# Designing a minibinder for a Flavobacteriales thioesterase

Target, a thioesterase from Flavobacteriales: MKKFEKTFFASWTDLDPNWHVANHNYIKYAADTRVSFFSVIMLDKDKFEDLQIGPVLFYEHMHYYREILMGVEFNVNIEIDGYSEDGKFFSMFQNFYDNQGNHLAHLDLAFGIIDRRTRKLTSMPDTSFEILKKAPKSKTFKILRKEDMRKHGKFPEKNNRQ

Starting binder: GERPVEAGGRRYRAVILTVSPEVEGGRPVLQVEVEIRPASVPPSDRAARRRITVNLPVPSIDDMDTNDPAARQRAVEAAAREFQQ

The two are predicted to dock like this:
């Protein structure tokens, strides 16, 4: 797999009042592209249901470089930035480009596979993981350790005001 | 952009909405979502528009070029044929 990208046409339903794609729709396009990627690695919705597993995001860091105007054709890619050896957790970059090659946005994200019955992390199926290992990698690709999933040190805290 | 396309002696206008790498029935495809209308109907008539999804088989996941003009044209032509049915 030399590259993975999905092409979109910005429609009026995705625009904010200033005729630009609203910020929450960038996440939608990125997620849509990941769904297509899971299809290509043989881990579609039916497979998730059969195995009773699913992806869960740990974080998303979005950087906006240029607005996406009405009528702009753009693409969203996927690069693998890391995975654990046991196939339980992953990091990706997704970059947004217009058809002239201008960089529109960058998304840095991490996710794991959760077993729906136990609510614990589980390994990506071996067939899908072997295909994912052949996907395009970022320049910063590395084998991930558990601490890499919480690189910002953020943990839930109880609200003691109540 | 909107582009002209003919099928069965009739003229249509088509816009590509998405071009997506997919695997359908275990086979790699480029999936193209096309919005299409008869050329005789003004663009403002939304009831005359249909969205048609076309799956274009490709030899492997390494052949998934979402920018391929020939593939995009084949998708638009297939959508026009489906619109007639």
């Amino acid at each position: 797999m030399k590259k993975f990208e999905k092409t979109f046409f910005a429609s009026w339903t995705d625009l904010d009042p200033n005729w630009h794609v609203a910020n929450h729709n960038y996440i939608k396009y990125a997620a849509d592209t990941r769904v297509s990627f899971f299809s290509v690695i043989m881990l579609d919705k039916d497979k998730f249901e059969d195995l009773q597993i699913g992806p869960v995001l740990f974080y998303e860091h979005m950087h906006y470089y240029r607005e996406i105007l009405m009528g702009v054709e753009f693409n969203v890619n996927i690069e693998i930035d890391g995975y654990s050896e046991d196939g339980k957790f992953f990091s990706m970059f997704q970059n947004f480009y217009d058809n002239q090659g201008n960089h529109l946005a960058h998304l840095d994200l991490a996710f794991g596979i959760i077993d729906r019955r136990t609510r614990k992390l589980t390994s990506m199926p071996d067939t899908s993981f072997e295909i994912l290992k052949k996907a395009p990698k970022s320049k910063t690709f590395k084998i991930l350790r558990k601490e890499d999933m919480r690189k910002h040190g953020k943990f839930p805290e109880k609200n003691n005001r109540q | 952009g909107e582009r002209p396309v003919e099928a069965g002696g009739r003229r249509y206008r088509a816009v590509i909405l998405t071009v997506s790498p997919e695997v359908e029935g275990g086979r790699p495809v480029l999936q193209v979502e096309v919005e299409i209308r008869p050329a005789s109907v003004p663009p403002s008539d939304r009831a005359a528009r249909r969205r048609i999804t076309v799956n274009l088989p490709v030899p492997s996941i390494d052949d998934m070029d979402t920018n391929d003009p020939a593939a995009r044209q084949r998708a638009v032509e297939a959508a026009a044929r489906e619109f007639q049915q």

All structures and binding effects described here are computational predictions rather than measurements.

## The second strand and nearby loop

Q: What does L17F, in the binder's second strand, do?

A: The calculation is indifferent to it, so the parent sequence stays. Both residues hydrogen-bond to the target's F9, backbone to backbone, and the new ring also rests against target S11. The backbone pairing probably matters more here than the side chain.

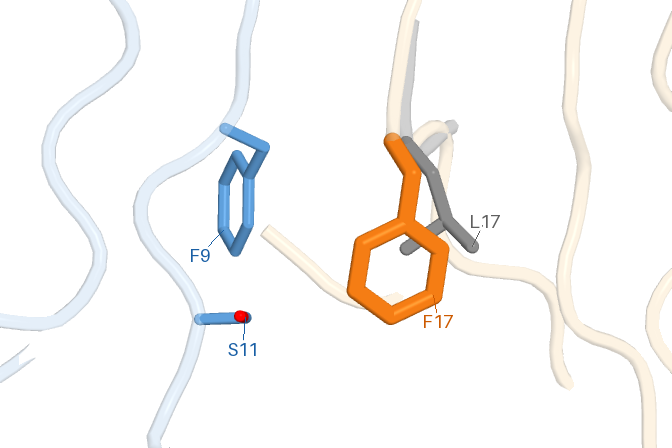
The binder change L17F beside target F9 and S11, with the old side chain in gray, the new one in orange and target residues in blue. Throughout, dashed lines are the polar contacts of just the one model drawn; the text counts only contacts that most of the models share.

Q: How does P21R/I61Q, spanning that strand and a loop, fare?

A: This variant is a far poorer predicted binder and is dropped. In the parent sequence, P21 lies against target F4, E5 and K6, while I61 touches target V40. The variant cannot be placed reliably on the target. Trading nonpolar side chains for flexible polar ones may undo this packing, but neither change can be blamed individually.

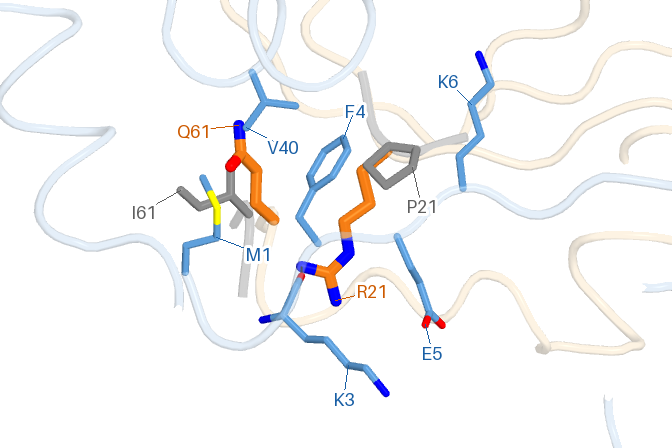
P21R/I61Q, shown with target M1, K3, F4, E5, K6 and V40.

Q: What happens with E24R/N67Q, in the same strand and loop?

A: The calculation favors this variant, which becomes the parent sequence. Binder position 24 makes no lasting contact with the target as either residue. N67 only grazes target E5, T7 and E73, whereas the longer Q67 hydrogen-bonds to T7. That extra reach may help, but the charge reversal at 24 could also contribute.

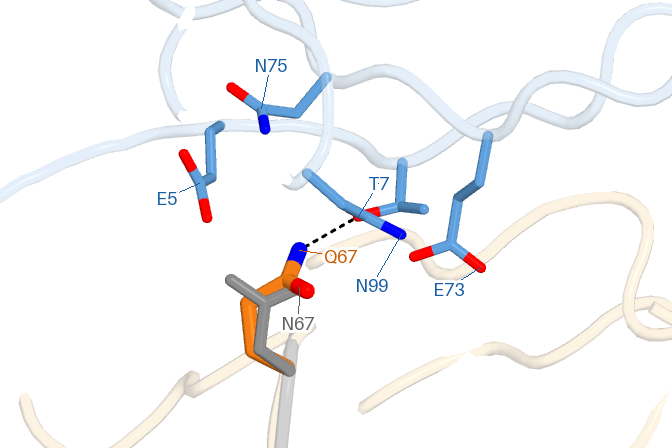
N67Q, shown with target E5, T7, E73, N75 and N99.

## Facing the target's helix and strand

Q: How does E22M, in the binder's second strand, compare?

A: Its predicted effect is positive, and M22 is carried forward. E22 hydrogen-bonds to the target's helical S36 and S39 and touches S36, while methionine simply packs against both. Binder T18 gains contact with target K6, although the hydrogen bonds from binder S20 to S36 and from binder Q67 to T7 disappear. An uncharged side chain may suit this spot because covering a carboxylate means stripping away its water, a cost that serine hydroxyls may not repay.

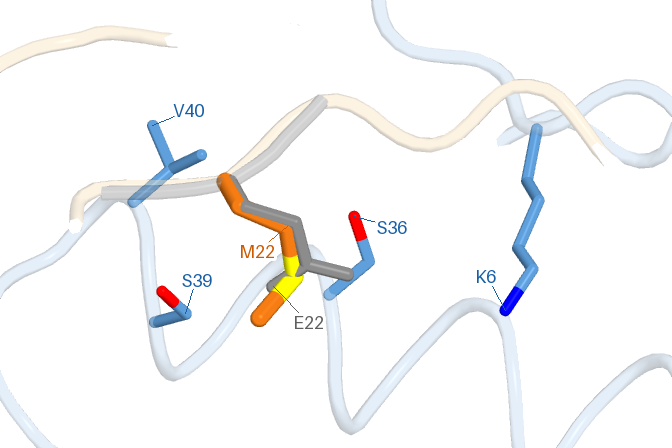
E22M, shown with target K6, S36, S39 and V40.

Q: What does the loop change T66W do?

A: The calculation strongly disfavors it, and T66 stays. Threonine hydrogen-bonds to target E5 and T7, whereas tryptophan only leans on T7. Binder Q67 loses a hydrogen bond to E5, and packing against target F9 passes from binder V15 to I16. These shifts suggest that the large ring fits poorly and disturbs its neighbours.

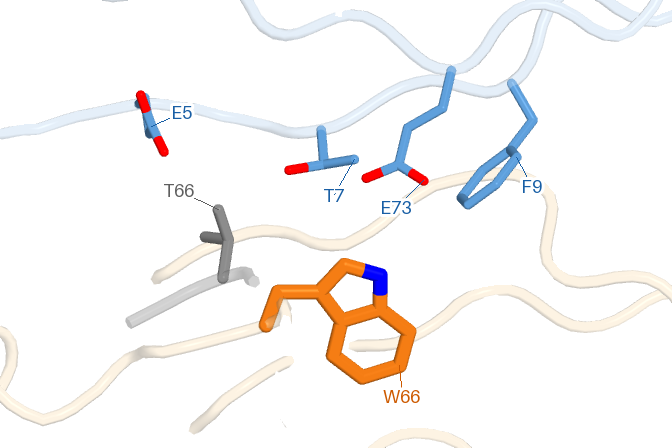
T66W, shown with target E5, T7, F9 and E73.

Q: How does S20E, in the second strand, fare?

A: It is a poorer predicted binder and is set aside. S20 touches and hydrogen-bonds to target K6. Glutamate forms a salt bridge with K6 and reaches target S36, both packing and hydrogen-bonding there. Binder L17, T66 and Q67 also gain contacts. However, binder T18 comes away from target K6 and F8, and binder M22 from S36, so the longer side chain may displace packing worth more than it adds.

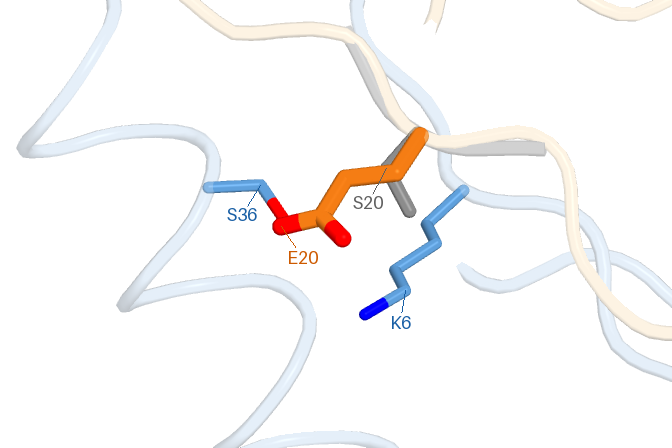
S20E, shown with target K6 and S36.

Q: What happens with L17H, earlier in that strand?

A: The predicted effect is neutral, so L17 remains. Histidine keeps the backbone hydrogen bond to target F9 and adds packing against that residue. As with phenylalanine, the extra ring contact brings no evident gain.

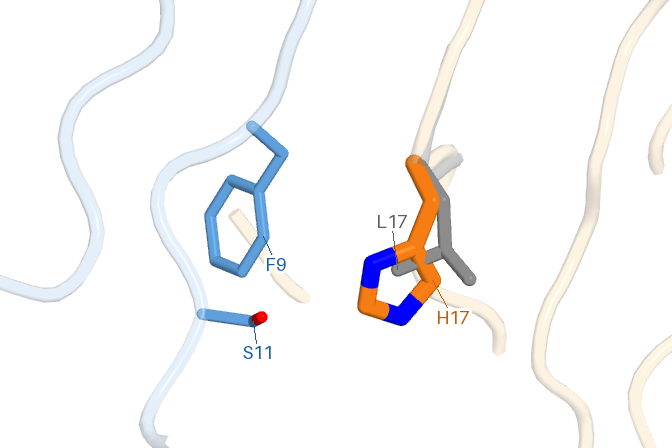
L17H, shown with target F9 and S11.

Q: How does T66V, in the loop, compare?

A: This variant is a better predicted binder and becomes the parent sequence. Valine replaces threonine's hydrogen bonds to target E5 and T7 with packing against both. Binder V19 trades packing on T7 for a further hydrogen bond through its backbone, binder R72 gains a hydrogen bond to T7, and binder Q67 loses its bond to E5.

Valine is close to threonine in shape but has a methyl in place of the hydroxyl. Its compact fit may leave T7 free for other partners. It also suggests that tryptophan's problem is bulk rather than the missing hydroxyl.

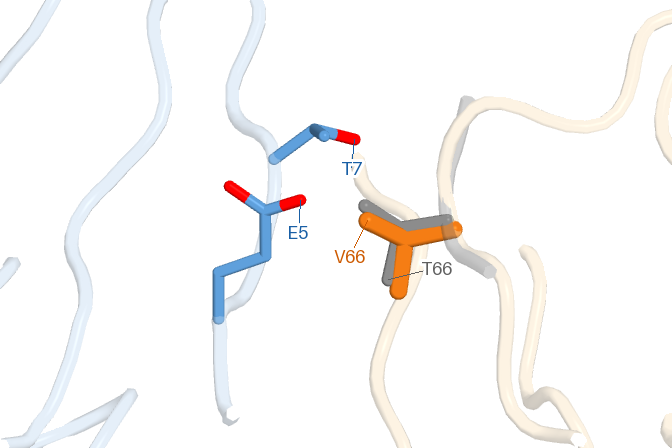
T66V, shown with target E5 and T7.

Q: What does V19L, in the second strand, do?

A: The predicted effect is negative, so V19 stays. Leucine keeps the backbone pairing with target T7 but swaps the additional hydrogen bond for packing. Binder V66 loses contact with T7 and binder T18 with target F8, though binder Q67 regains its bond to E5. Leucine may crowd T7, and valine's branching close to the backbone generally suits strands well.

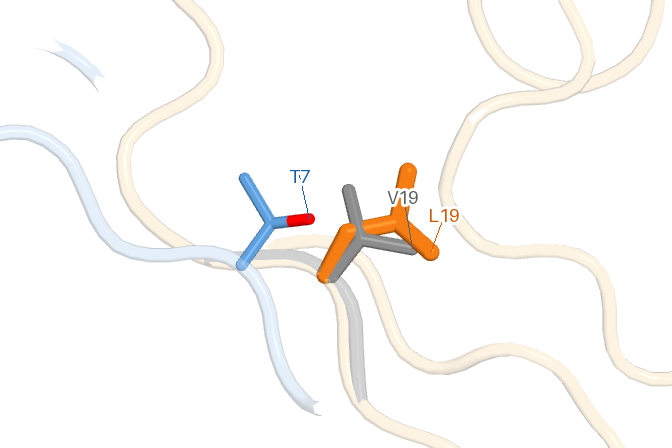
V19L, shown with target T7.

## Around the rim and along the strand

Q: How does the loop change I61V fare?

A: The calculation rates it about level with the parent sequence, which is kept. Both side chains rest on the target's helical V40, so the slightly smaller hydrophobic residue appears sufficient.

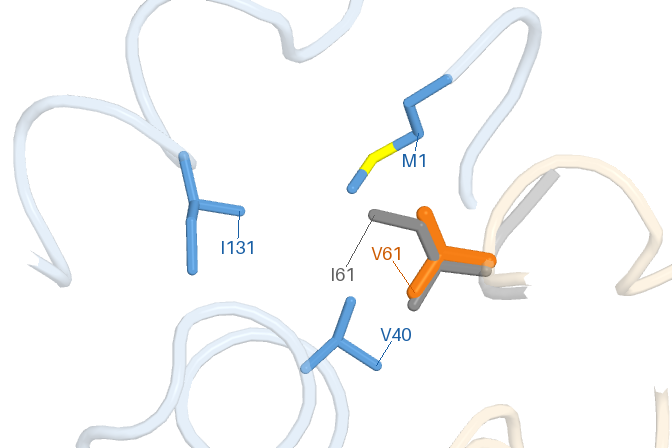
I61V, shown with target M1, V40 and I131.

Q: What happens with G26L, in the loop after the second strand?

A: Predicted binding is essentially unchanged, and G26 remains. Glycine only brushes the target's loop residue M42, while leucine packs against it. The contacts do not explain why this hydrophobic pairing brings no gain.

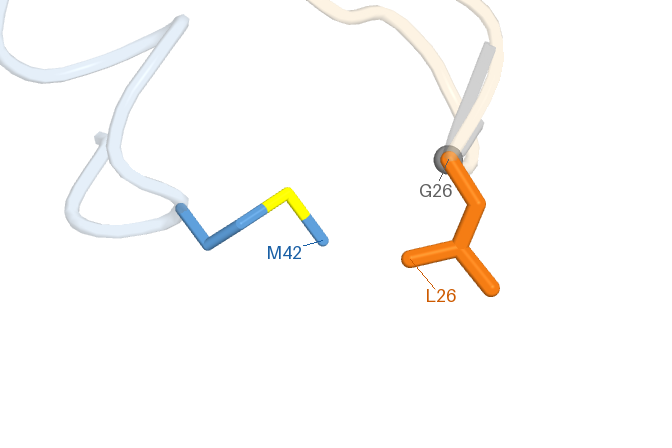
G26L, shown with target M42.

Q: How does R46E, in another binder loop, compare?

A: The calculation shows no real preference, so R46 stays. Arginine scarcely reaches target T13, and glutamate has no lasting target contact. Charge seems to matter little at such a peripheral position.

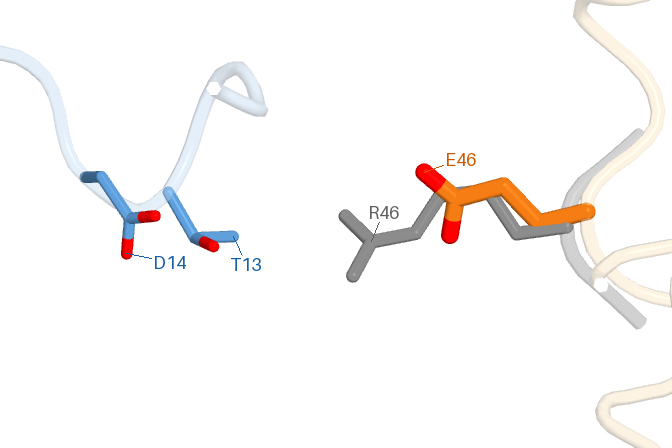
R46E, shown with target T13 and D14.

Q: What does M22F/Q67K, in the second strand and a loop, do?

A: Its predicted effect is neutral, and neither change is kept. F22 covers target S36 and S39 as methionine does. Q67 now only skims target E5, T7, E73, N75 and N99, while K67 packs on T7 without forming a salt bridge to either glutamate. Both changes may be tolerated, or their effects may cancel.

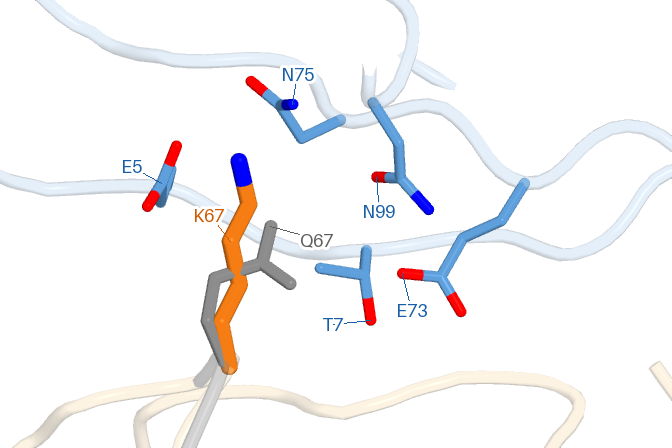
Q67K, shown with target E5, T7, E73, N75 and N99.

Q: How does the loop change R46P fare?

A: It is neither a better nor a poorer predicted binder, and the parent sequence stands. Proline gives up arginine's faint contact with target T13 and makes no stable one of its own, again suggesting that this position contributes little.

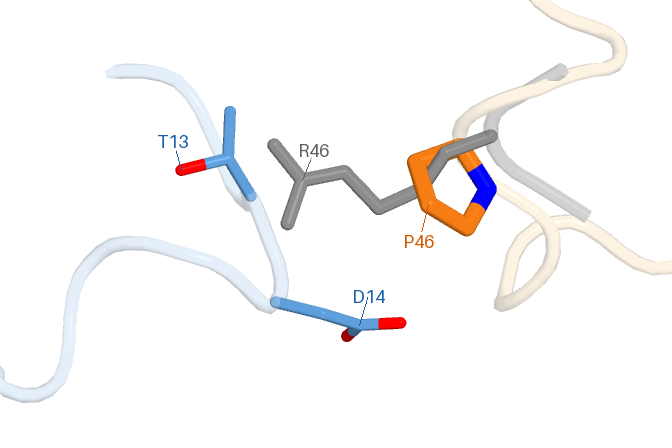
R46P, shown with target T13 and D14.

Q: What happens with S20Q/R49Q, in the second strand and a loop?

A: The calculation disfavors this variant, and it is dropped. Binder position 49 has no lasting target contact either way. Q20 keeps serine's packing and hydrogen bond with target K6 and extends onto target S36. Binder V19 swaps its additional hydrogen bond to T7 for packing, and binder Q67 bonds to E5.

As with S20E, binder T18 loses target F8 and binder M22 loses S36. The repeated pattern points to side-chain length at 20, although a contribution from R49Q cannot be excluded.

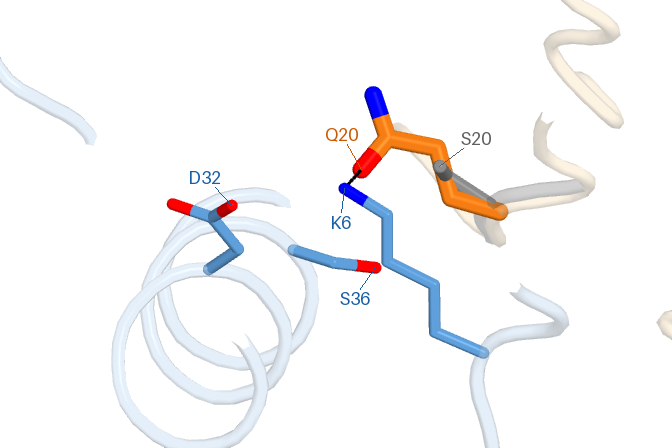
S20Q, shown with target K6, D32 and S36.

## The whole interface

The best design carries E22M/E24R/T66V/N67Q. It is a far better predicted binder than the starting sequence, and its interface is modelled with confidence.

Final binder: GERPVEAGGRRYRAVILTVSPMVRGGRPVLQVEVEIRPASVPPSDRAARRRITVNLPVPSIDDMDVQDPAARQRAVEAAAREFQQ

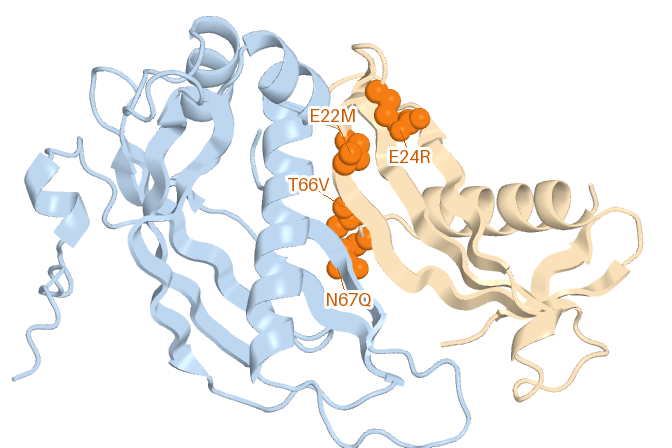
The final complex, with the target in pale blue, the binder in pale orange and side chains that differ from the start as orange spheres.

## What this target wants

The predictions favor a binder strand paired with the target's, with binder 17 bonded through its backbone to F9 and binder 19 to T7. Position 17 accepts leucine, phenylalanine or histidine, while 19 prefers valine to leucine. Position 20 does best with a small serine beside target K6. Binder V15, T18 and P21 pack along the target from F4 to F9, though none is tested alone.

Against the target's helix, the calculation favors methionine over glutamate at binder 22, covering S36 and S39. Binder V23 bonds to S39 through its backbone and joins I61 and M64 around target V40, where valine at 61 serves about equally well.

Over target E5 and T7, a compact, nonpolar valine is favored at binder 66. Binder R72 hydrogen-bonds to T7 and forms a salt bridge with target E73, and binder D62 bonds to the backbone of target M1. R24 and Q67 are favored together, with their separate roles unresolved.

The predictions argue against a bulky ring at 66, longer side chains at 19 or 20, and the combined P21R/I61Q change. The changes tried at 26 and 46 offer little. Around the paired strands, an added contact is no advantage in the predictions when neighbouring packing is lost.